The starting design was an 81-residue helical minibinder with no settled place on its target, a DUF305 domain-containing protein from Mesorhizobium. Every structure and outcome here was computed, so the effects are plausible predictions that nobody has verified.

The target: MIAAALGLAMVLSAPTFAQTNTGAMDHGSMPMGEMTGASKAYMDAMQKMDDEMGAMKMTGKPGVDFAKMMIPHHQSAIDMAKAYLESDEKDPELVKLSNEIVAAQETEIAFLKAWLEKNDQ

The starting binder: SDDEAGLSPNQRRLVRMSRNAARNSEMFAEMPGVSPETRRELRAARDRLRDLRRRLRAGEVGEDEVAEALFAAFAIDMRVN

Folding the sequences together gives this model.
């Protein structure tokens, strides 16, 4: 199950922002100044996802709303996986997982879009 | 605007993302077919994000903890089957 393996990978990404915060609220620019390469790309992918979801019109129909929400979620996972693959770190398990994420979730996005064309009234 | 006073551009970004991520976690928690365990995790993520958003606006938490919570919520969202 690729989704289950993704959950493991996502949990491991959290520490990259933590250790340079000196405790002052206005030092938030330090994490932004430290967010280069992959870390910046991960946050940019999440921001793109956030923007797309905020623009969506929810219908109250659970299946339609699920499909609408899952497309930008999948795209964000693809964007993060590609950013990891371009990074300096090359853990063999994460490389394998990242390639699987891209392949599977591009197919799932195509399915969700087609399903919405038939079911979003 | 007034709710942006004293916040850096990255802090404003994280405040917005935390609000939206919490809303998304709740929406996923209401989806049919979500297991009771996953629903509880989604609502816990929602509650954590709401709390951290409030504390970030008040200067009581660093950006790193908020970013971690965003990634954790995203990972839970990806488990919805």
């Amino acid at each position: 199950m690729i989704a289950a393996a993704l959950g493991l990978a996502m949990v491991l990404s959290a520490p990259t922002f933590a250790q340079t915060n000196t405790g002052a609220m206005d030092h938030g620019s330090m994490p932004m100044g430290e967010m280069t390469g992959a870390s910046k790309a991960y946050m940019d992918a999440m921001q793109k996802m956030d923007d797309e979801m905020g623009a969506m019109k929810m219908t109250g129909k659970p299946g339609v709303d699920f499909a609408k929400m899952m497309i930008p979620h999948h795209q964000s996972a693809i964007d993060m996986a590609k950013a990891y693959l371009e990074s300096d770190e090359k853990d063999p398990e994460l490389v394998k997982l990242s390639n699987e994420i891209v392949a599977a979730q591009e197919t799932e996005i195509a399915f969700l879009k087609a399903w919405l064309e038939k079911n979003d009234q | 605007s007034d709710d942006e006073a004293g916040l850096s551009p990255n802090q404003r970004r994280l405040v917005r993302m935390s609000r939206n991520a919490a809303r998304n976690s709740e929406m996923f928690a209401e989806m049919p077919g979500v297991s009771p365990e996953t629903r509880r995790e989604l609502r816990a993520a929602r509650d954590r994000l709401r709390d951290l958003r409030r504390r970030l606006r008040a200067g009581e938490v660093g950006e790193d903890e908020v970013a971690e919570a965003l990634f954790a919520a995203f990972a839970i969202d990806m488990r919805v089957n």

Each design added a few swaps to the template, meaning the best binder so far, and was compared with it.

Next to the starting template, G62A/L70Y was predicted to bind worse. The swaps stiffened a loop and put a ring on helix 4, but neither binder docked reliably, leaving no contacts to explain the loss.

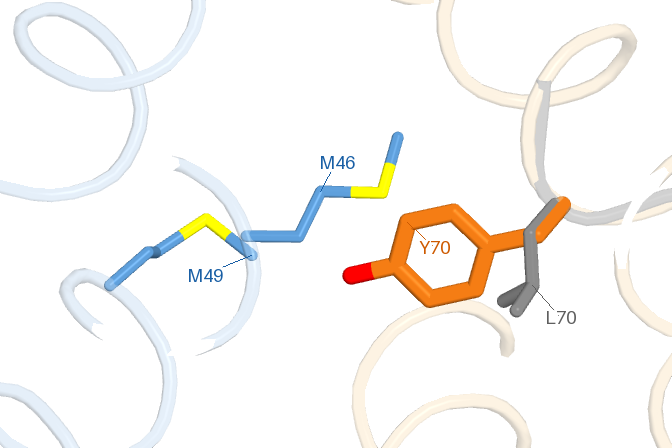
L70Y near the target's M46 and M49, with the old binder overlaid on the new pose, old side chain gray, new one orange and target residues blue. These views use one predicted model apiece and draw its polar contacts as dashes; some don't hold up in repeat predictions, and the text doesn't count them.

Then came M27F/D64R. Verdict: a predicted gain. The binder now had a defined pose. On helix 2, F27 lay against the target's D65, F66 and M69, while R64 on helix 4 grazed the target's Q19 and M32. A rigid ring plausibly suited that largely greasy patch, though the swaps were not tested separately. This became the template.

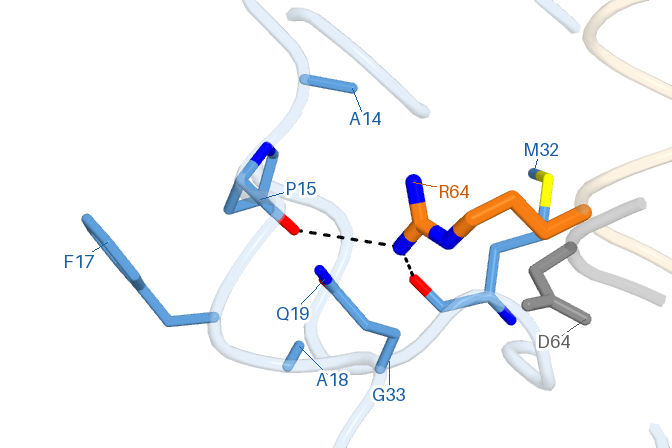
D64R near the target's Q19 and M32.

Carrying F28H/A67M/E68R, the binder was expected to attach far less firmly. F28 had rested on the target's M70 and H73, and A67 on its M32, while E68 had no steady partner. A more polar ring or a crowded position 67 may have unsettled the pose.

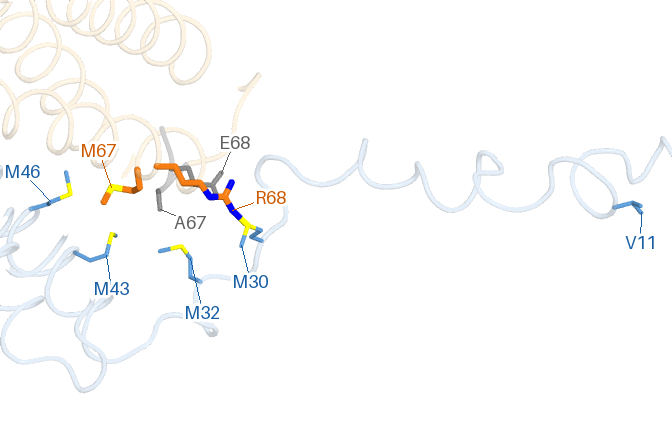
A67M and E68R with the target's M30, M32 and M43.

By the model's reckoning, P9A/F28L/A67Y/F71Q was a weaker binder than the template, with no clear docking position. P9 had been free of steady contacts, but F28 and A67 both touched the target, and F71 had covered its Y42, M43 and M46. Polar glutamine seems a poor match for that oily surface.

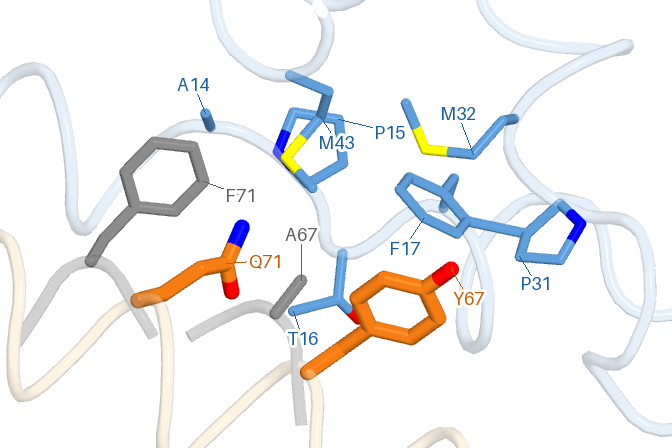
F71Q and A67Y with the target's F17, M32 and M43.

Compared with the template, L14I/F28M/D77E bound worse in the model, and its placement was uncertain. L14 had only brushed the target's M43, and D77 had leaned on its H73. Methionine kept position 28 hydrophobic, so the missing flat ring may have mattered.

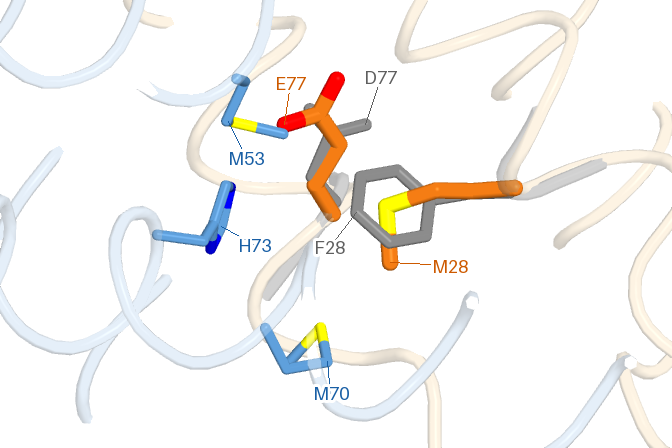
F28M and D77E overlaid on the earlier pose, by the target's M53, M70 and H73.

Next was S8P/P9E/E63Q. Verdict: about neutral, as modelled. Positions 8 and 9 made no lasting target contact before or after. E63 had sat against the target's P31, and Q63 sat against neighbouring M32, suggesting that the charge there was dispensable. The template stayed.

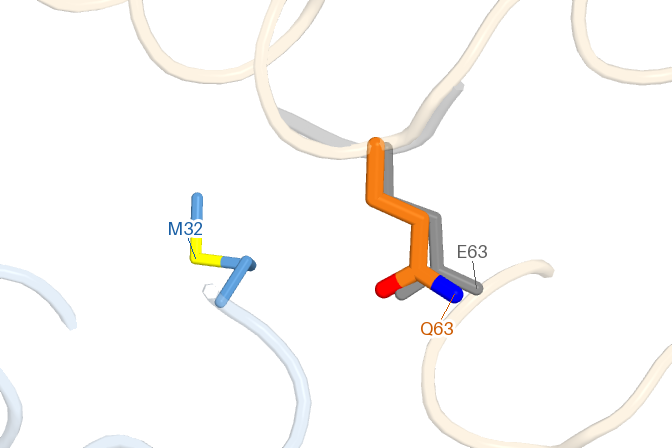
E63Q by the target's M32, with the old binder overlaid on the new pose.

With R16Q/P36D/E63D/R64E, the binder was predicted to hold less firmly, and it lost its defined pose. R16 had skimmed the target's Q47 and D50, and P36 had no regular partner. Shortening E63 and reversing the charge at 64 may have disturbed the contact around the target's P31 and M32.

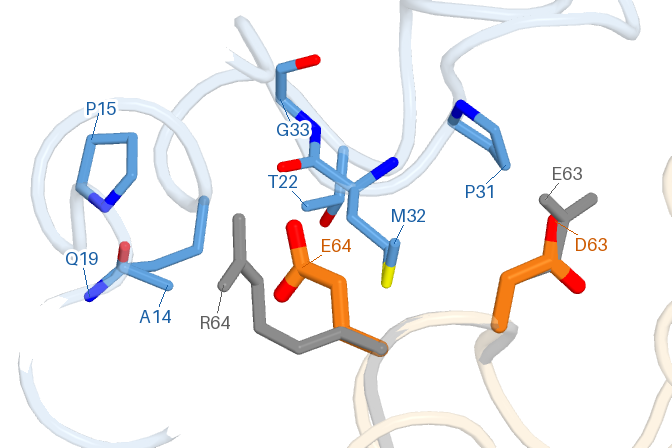
R64E and E63D overlaid on the earlier pose, near the target's Q19, P31 and M32.

The model judged F27L/R79W weaker than the template and could not place it with confidence. R79 had made no steady contact, so suspicion fell on position 27, where leucine offered less surface to the target's F66 and M69. The added tryptophan could also have contributed.

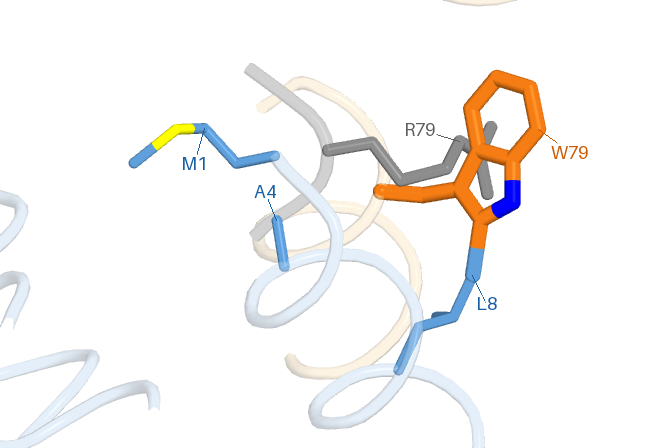
R79W near the target's M1, A4 and L8.

Beside the template, N10D/R64K/M78R was computed to bind worse, without a dependable pose. N10 had touched the target's P31, and M78 its H73, while R64 had been marginal. Putting charges at two previously neutral contact sites may have been costly.

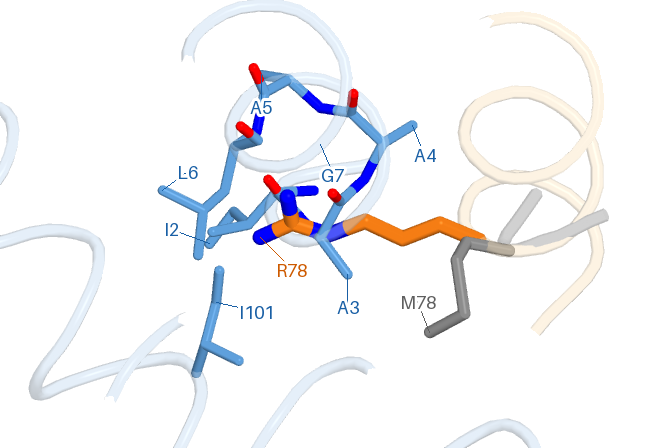
M78R overlaid on the earlier pose, near the target's A4, A5 and L6.

F28Y/E63R/F74L/A75L followed. Verdict: a predicted loss, with docking unresolved. F74 had nestled among the target's M46, M49, H73, S76, A77 and M80, a pocket that leucine would probably fill less well. But the design also added a hydroxyl to F28, reversed E63's charge and enlarged the non-contacting A75, so the blame was unclear.

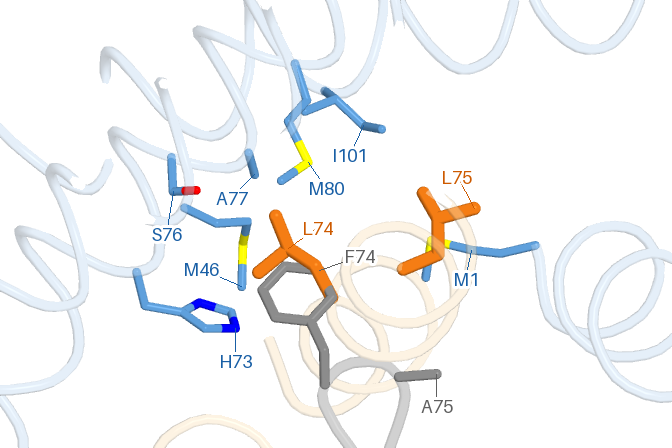
F74L and A75L with the target's M46, H73, A77 and M80.

Bearing F27I/E63D/F71K, the binder was expected to grip far less firmly, and no reliable pose emerged. Besides shortening E63, this removed two interface rings. Lysine at 71 would have brought a charge to the target's Y42, M43 and M46, where shedding its water would probably be expensive.

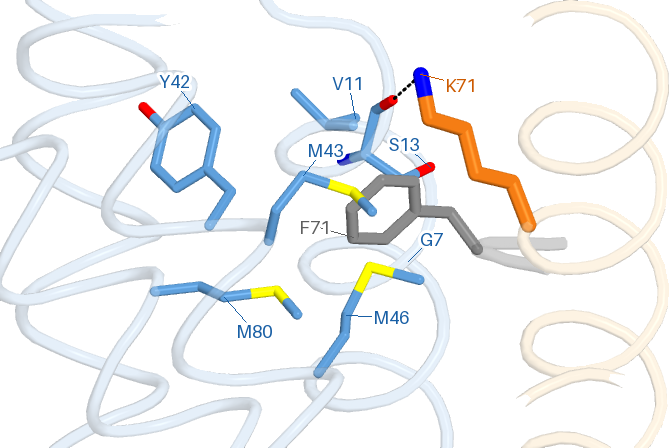
F71K among the target's Y42, M43 and M46.

In the model's estimate, R13E/R64P was weaker than the template and had no settled position. R13 had hydrogen-bonded to the target's Q47. Glutamate there might be repelled by the target's nearby D50 and D51, and proline might distort the start of helix 4.

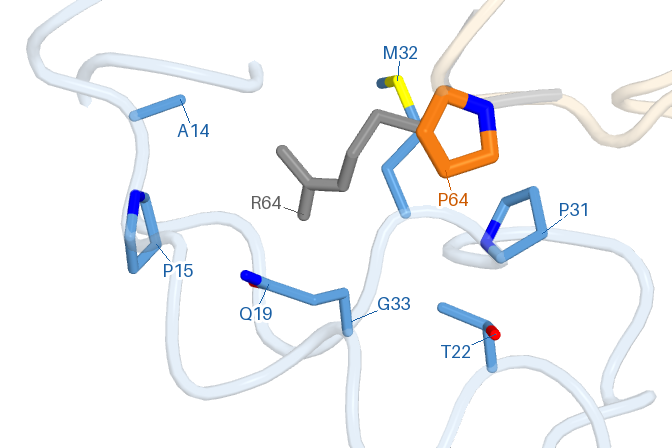
R64P overlaid on the earlier pose, near the target's Q19, P31 and M32.

Against the template, N24L/D77M was predicted to bind worse. N24 had touched the target's M53, and D77 its H73, but the new pose was too uncertain to read. Simply making both sites greasier was evidently not enough.

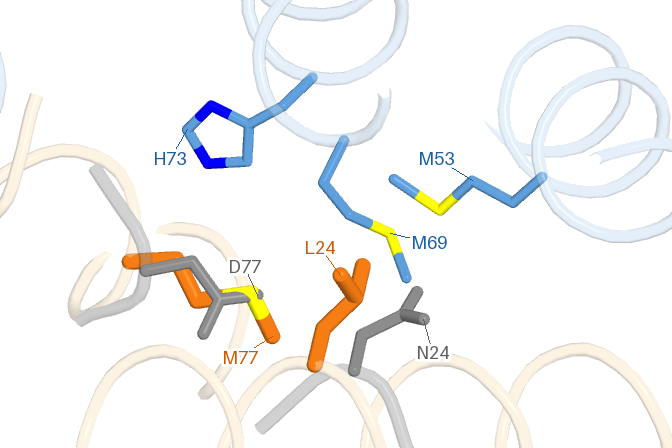
N24L and D77M with the target's M53, M69 and H73.

Next came M17F/L70I/A75R. Verdict: a modelled loss, with no trustworthy pose. The binder's M17 had stretched across the target's M43, M46, Q47 and D50, whereas L70 only grazed the target's M46 and A75 had no steady partner. A stiff ring may have fitted less well than flexible methionine.

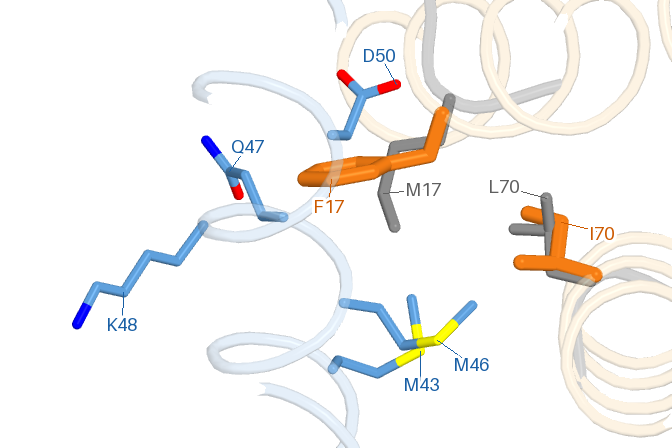
M17F and L70I overlaid on the earlier pose, by the target's M43, M46, Q47 and D50.

Carrying N24F/D77E, the binder was expected to attach far more firmly. Where N24 had met only the target's M53, F24 spread over its D50, M53, G54 and M69. The longer E77 kept its contact with the target's H73 and added a hydrogen bond to it. Elsewhere, the binder's M78 reached the target's A77, and its N81 hydrogen-bonded to the target's E108. Broader coverage and better reach probably both helped, although D77E had also appeared in a losing design. This became the template.

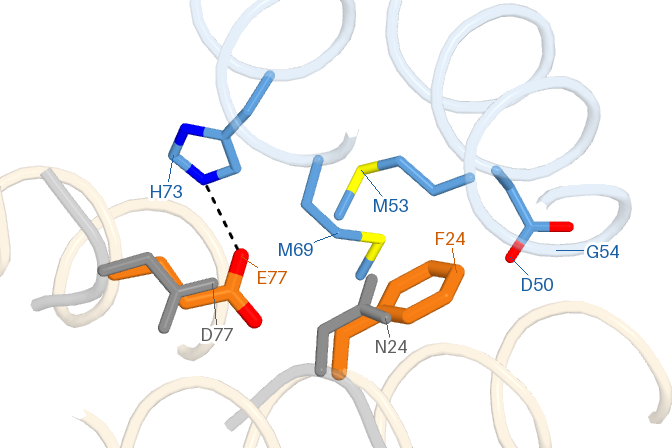
N24F and D77E with the target's D50, M53, M69 and H73.

By the model's reckoning, R13T/F27L/M31I was far weaker than the new template, and its docking became uncertain. The swaps removed the arginine that bonded to the target's Q47 and altered both F27 and the loop residue M31, which had shared the target's F66. Trimming two separate contact patches may have been too much.

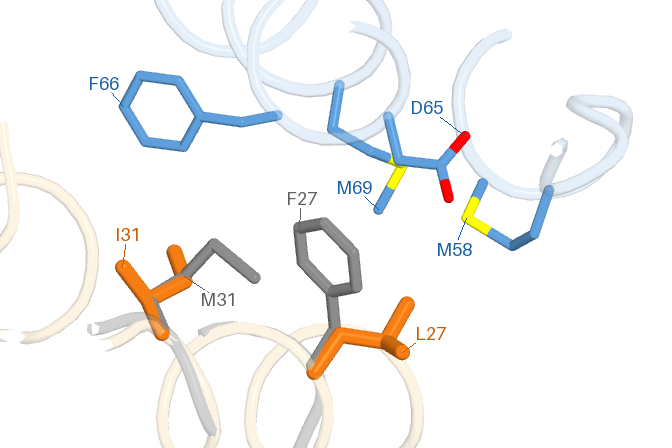
F27L and M31I overlaid on the earlier pose, by the target's D65, F66 and M69.

Next to the template, F24L/M78F was predicted to bind far worse. L24 kept the target's M53 but traded its D50, G54 and M69 for M49 and H73. F78 kept the target's A77 and lost its L8. Although the binder's L70 picked up the target's M43, F27 slipped off the target's D65 and M69, and F28 off its M53. The ring at 24 may therefore have helped seat its neighbours.

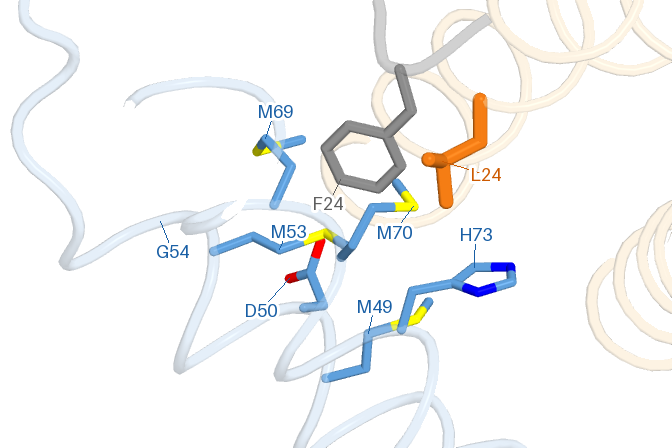
F24L with the target's M49, M53, M69 and H73.

Then came N10R/R16Q/M31S. Verdict: a predicted gain. R10 settled against the target's M32, which N10 had only brushed, while the smaller S31 kept just a faint touch on the target's F66. R16 had skimmed the target's D50 and D51, but Q16 hydrogen-bonded to D50. The binder's R13 meanwhile exchanged its bond to the target's Q47 for a salt bridge with D51. Removing one arginine perhaps freed that acid for the other. All three swaps entered the template.

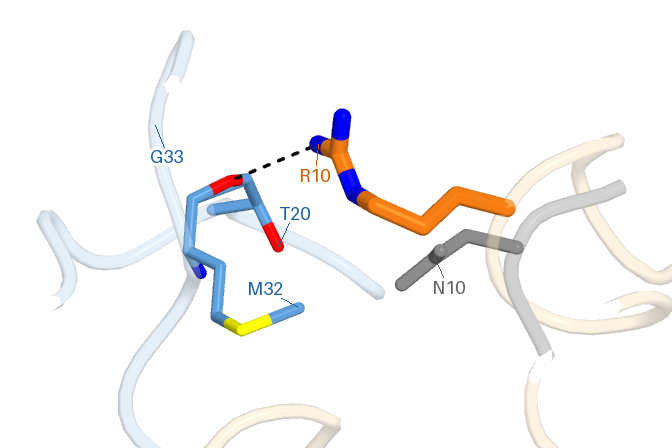
N10R near the target's T20, M32 and G33.

With D2S/V15A/A21G/R57L, the binder was expected to attach more firmly. None of these positions, spread over the first three helices, touched the target steadily before or after, so the contacts did not explain the gain. The swaps were kept.

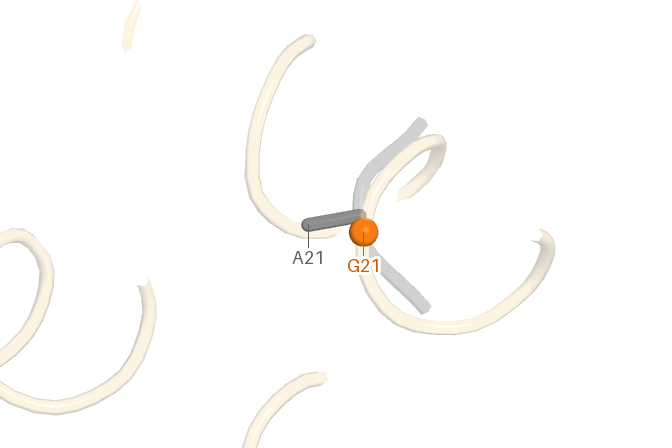
A21G, with no target residue close enough to draw.

That design was the best overall, with a confidently modelled interface and far better predicted binding than the start. It carried D2S/N10R/V15A/R16Q/A21G/N24F/M27F/M31S/R57L/D64R/D77E.

The final binder: SSDEAGLSPRQRRLAQMSRNGARFSEFFAESPGVSPETRRELRAARDRLRDLRRRLLAGEVGEREVAEALFAAFAIEMRVN

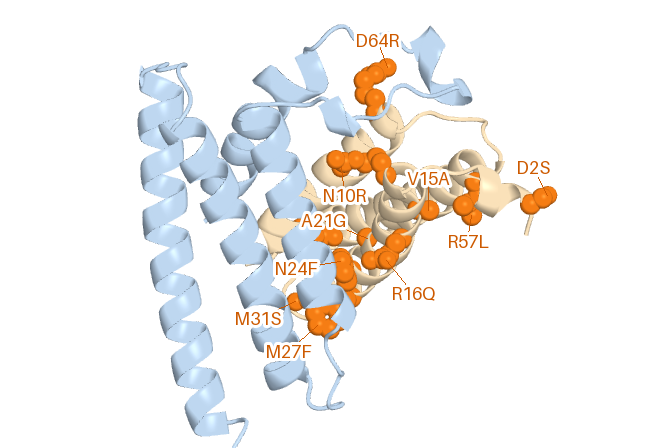
The final complex, with the target pale blue, the binder pale orange and side chains that differ from the start as orange spheres.

For this methionine-rich target, the predictions favored phenylalanines on two binder helices. On helix 2, F24, F27 and F28 covered the target's M53, F66, M69 and M70. On helix 4, F71 and F74 covered its Y42, M43, M46, M49 and M80. Flexible M17 and M78 and a small A67 completed the hydrophobic surface.

Around that core, the predictions favored polar side chains with the right reach: R13 for the target's D51, Q16 and N20 for its D50, E77 for its H73, and E63 for the backbone of its M32, with glutamine also tolerated at 63 in an earlier template.

They argued against replacing any of the five rings, especially with smaller or charged residues, and against adding bulk at 67 or losing the arginine at 13. Because swaps always came in groups, these are patterns across designs, and no single swap's effect was isolated.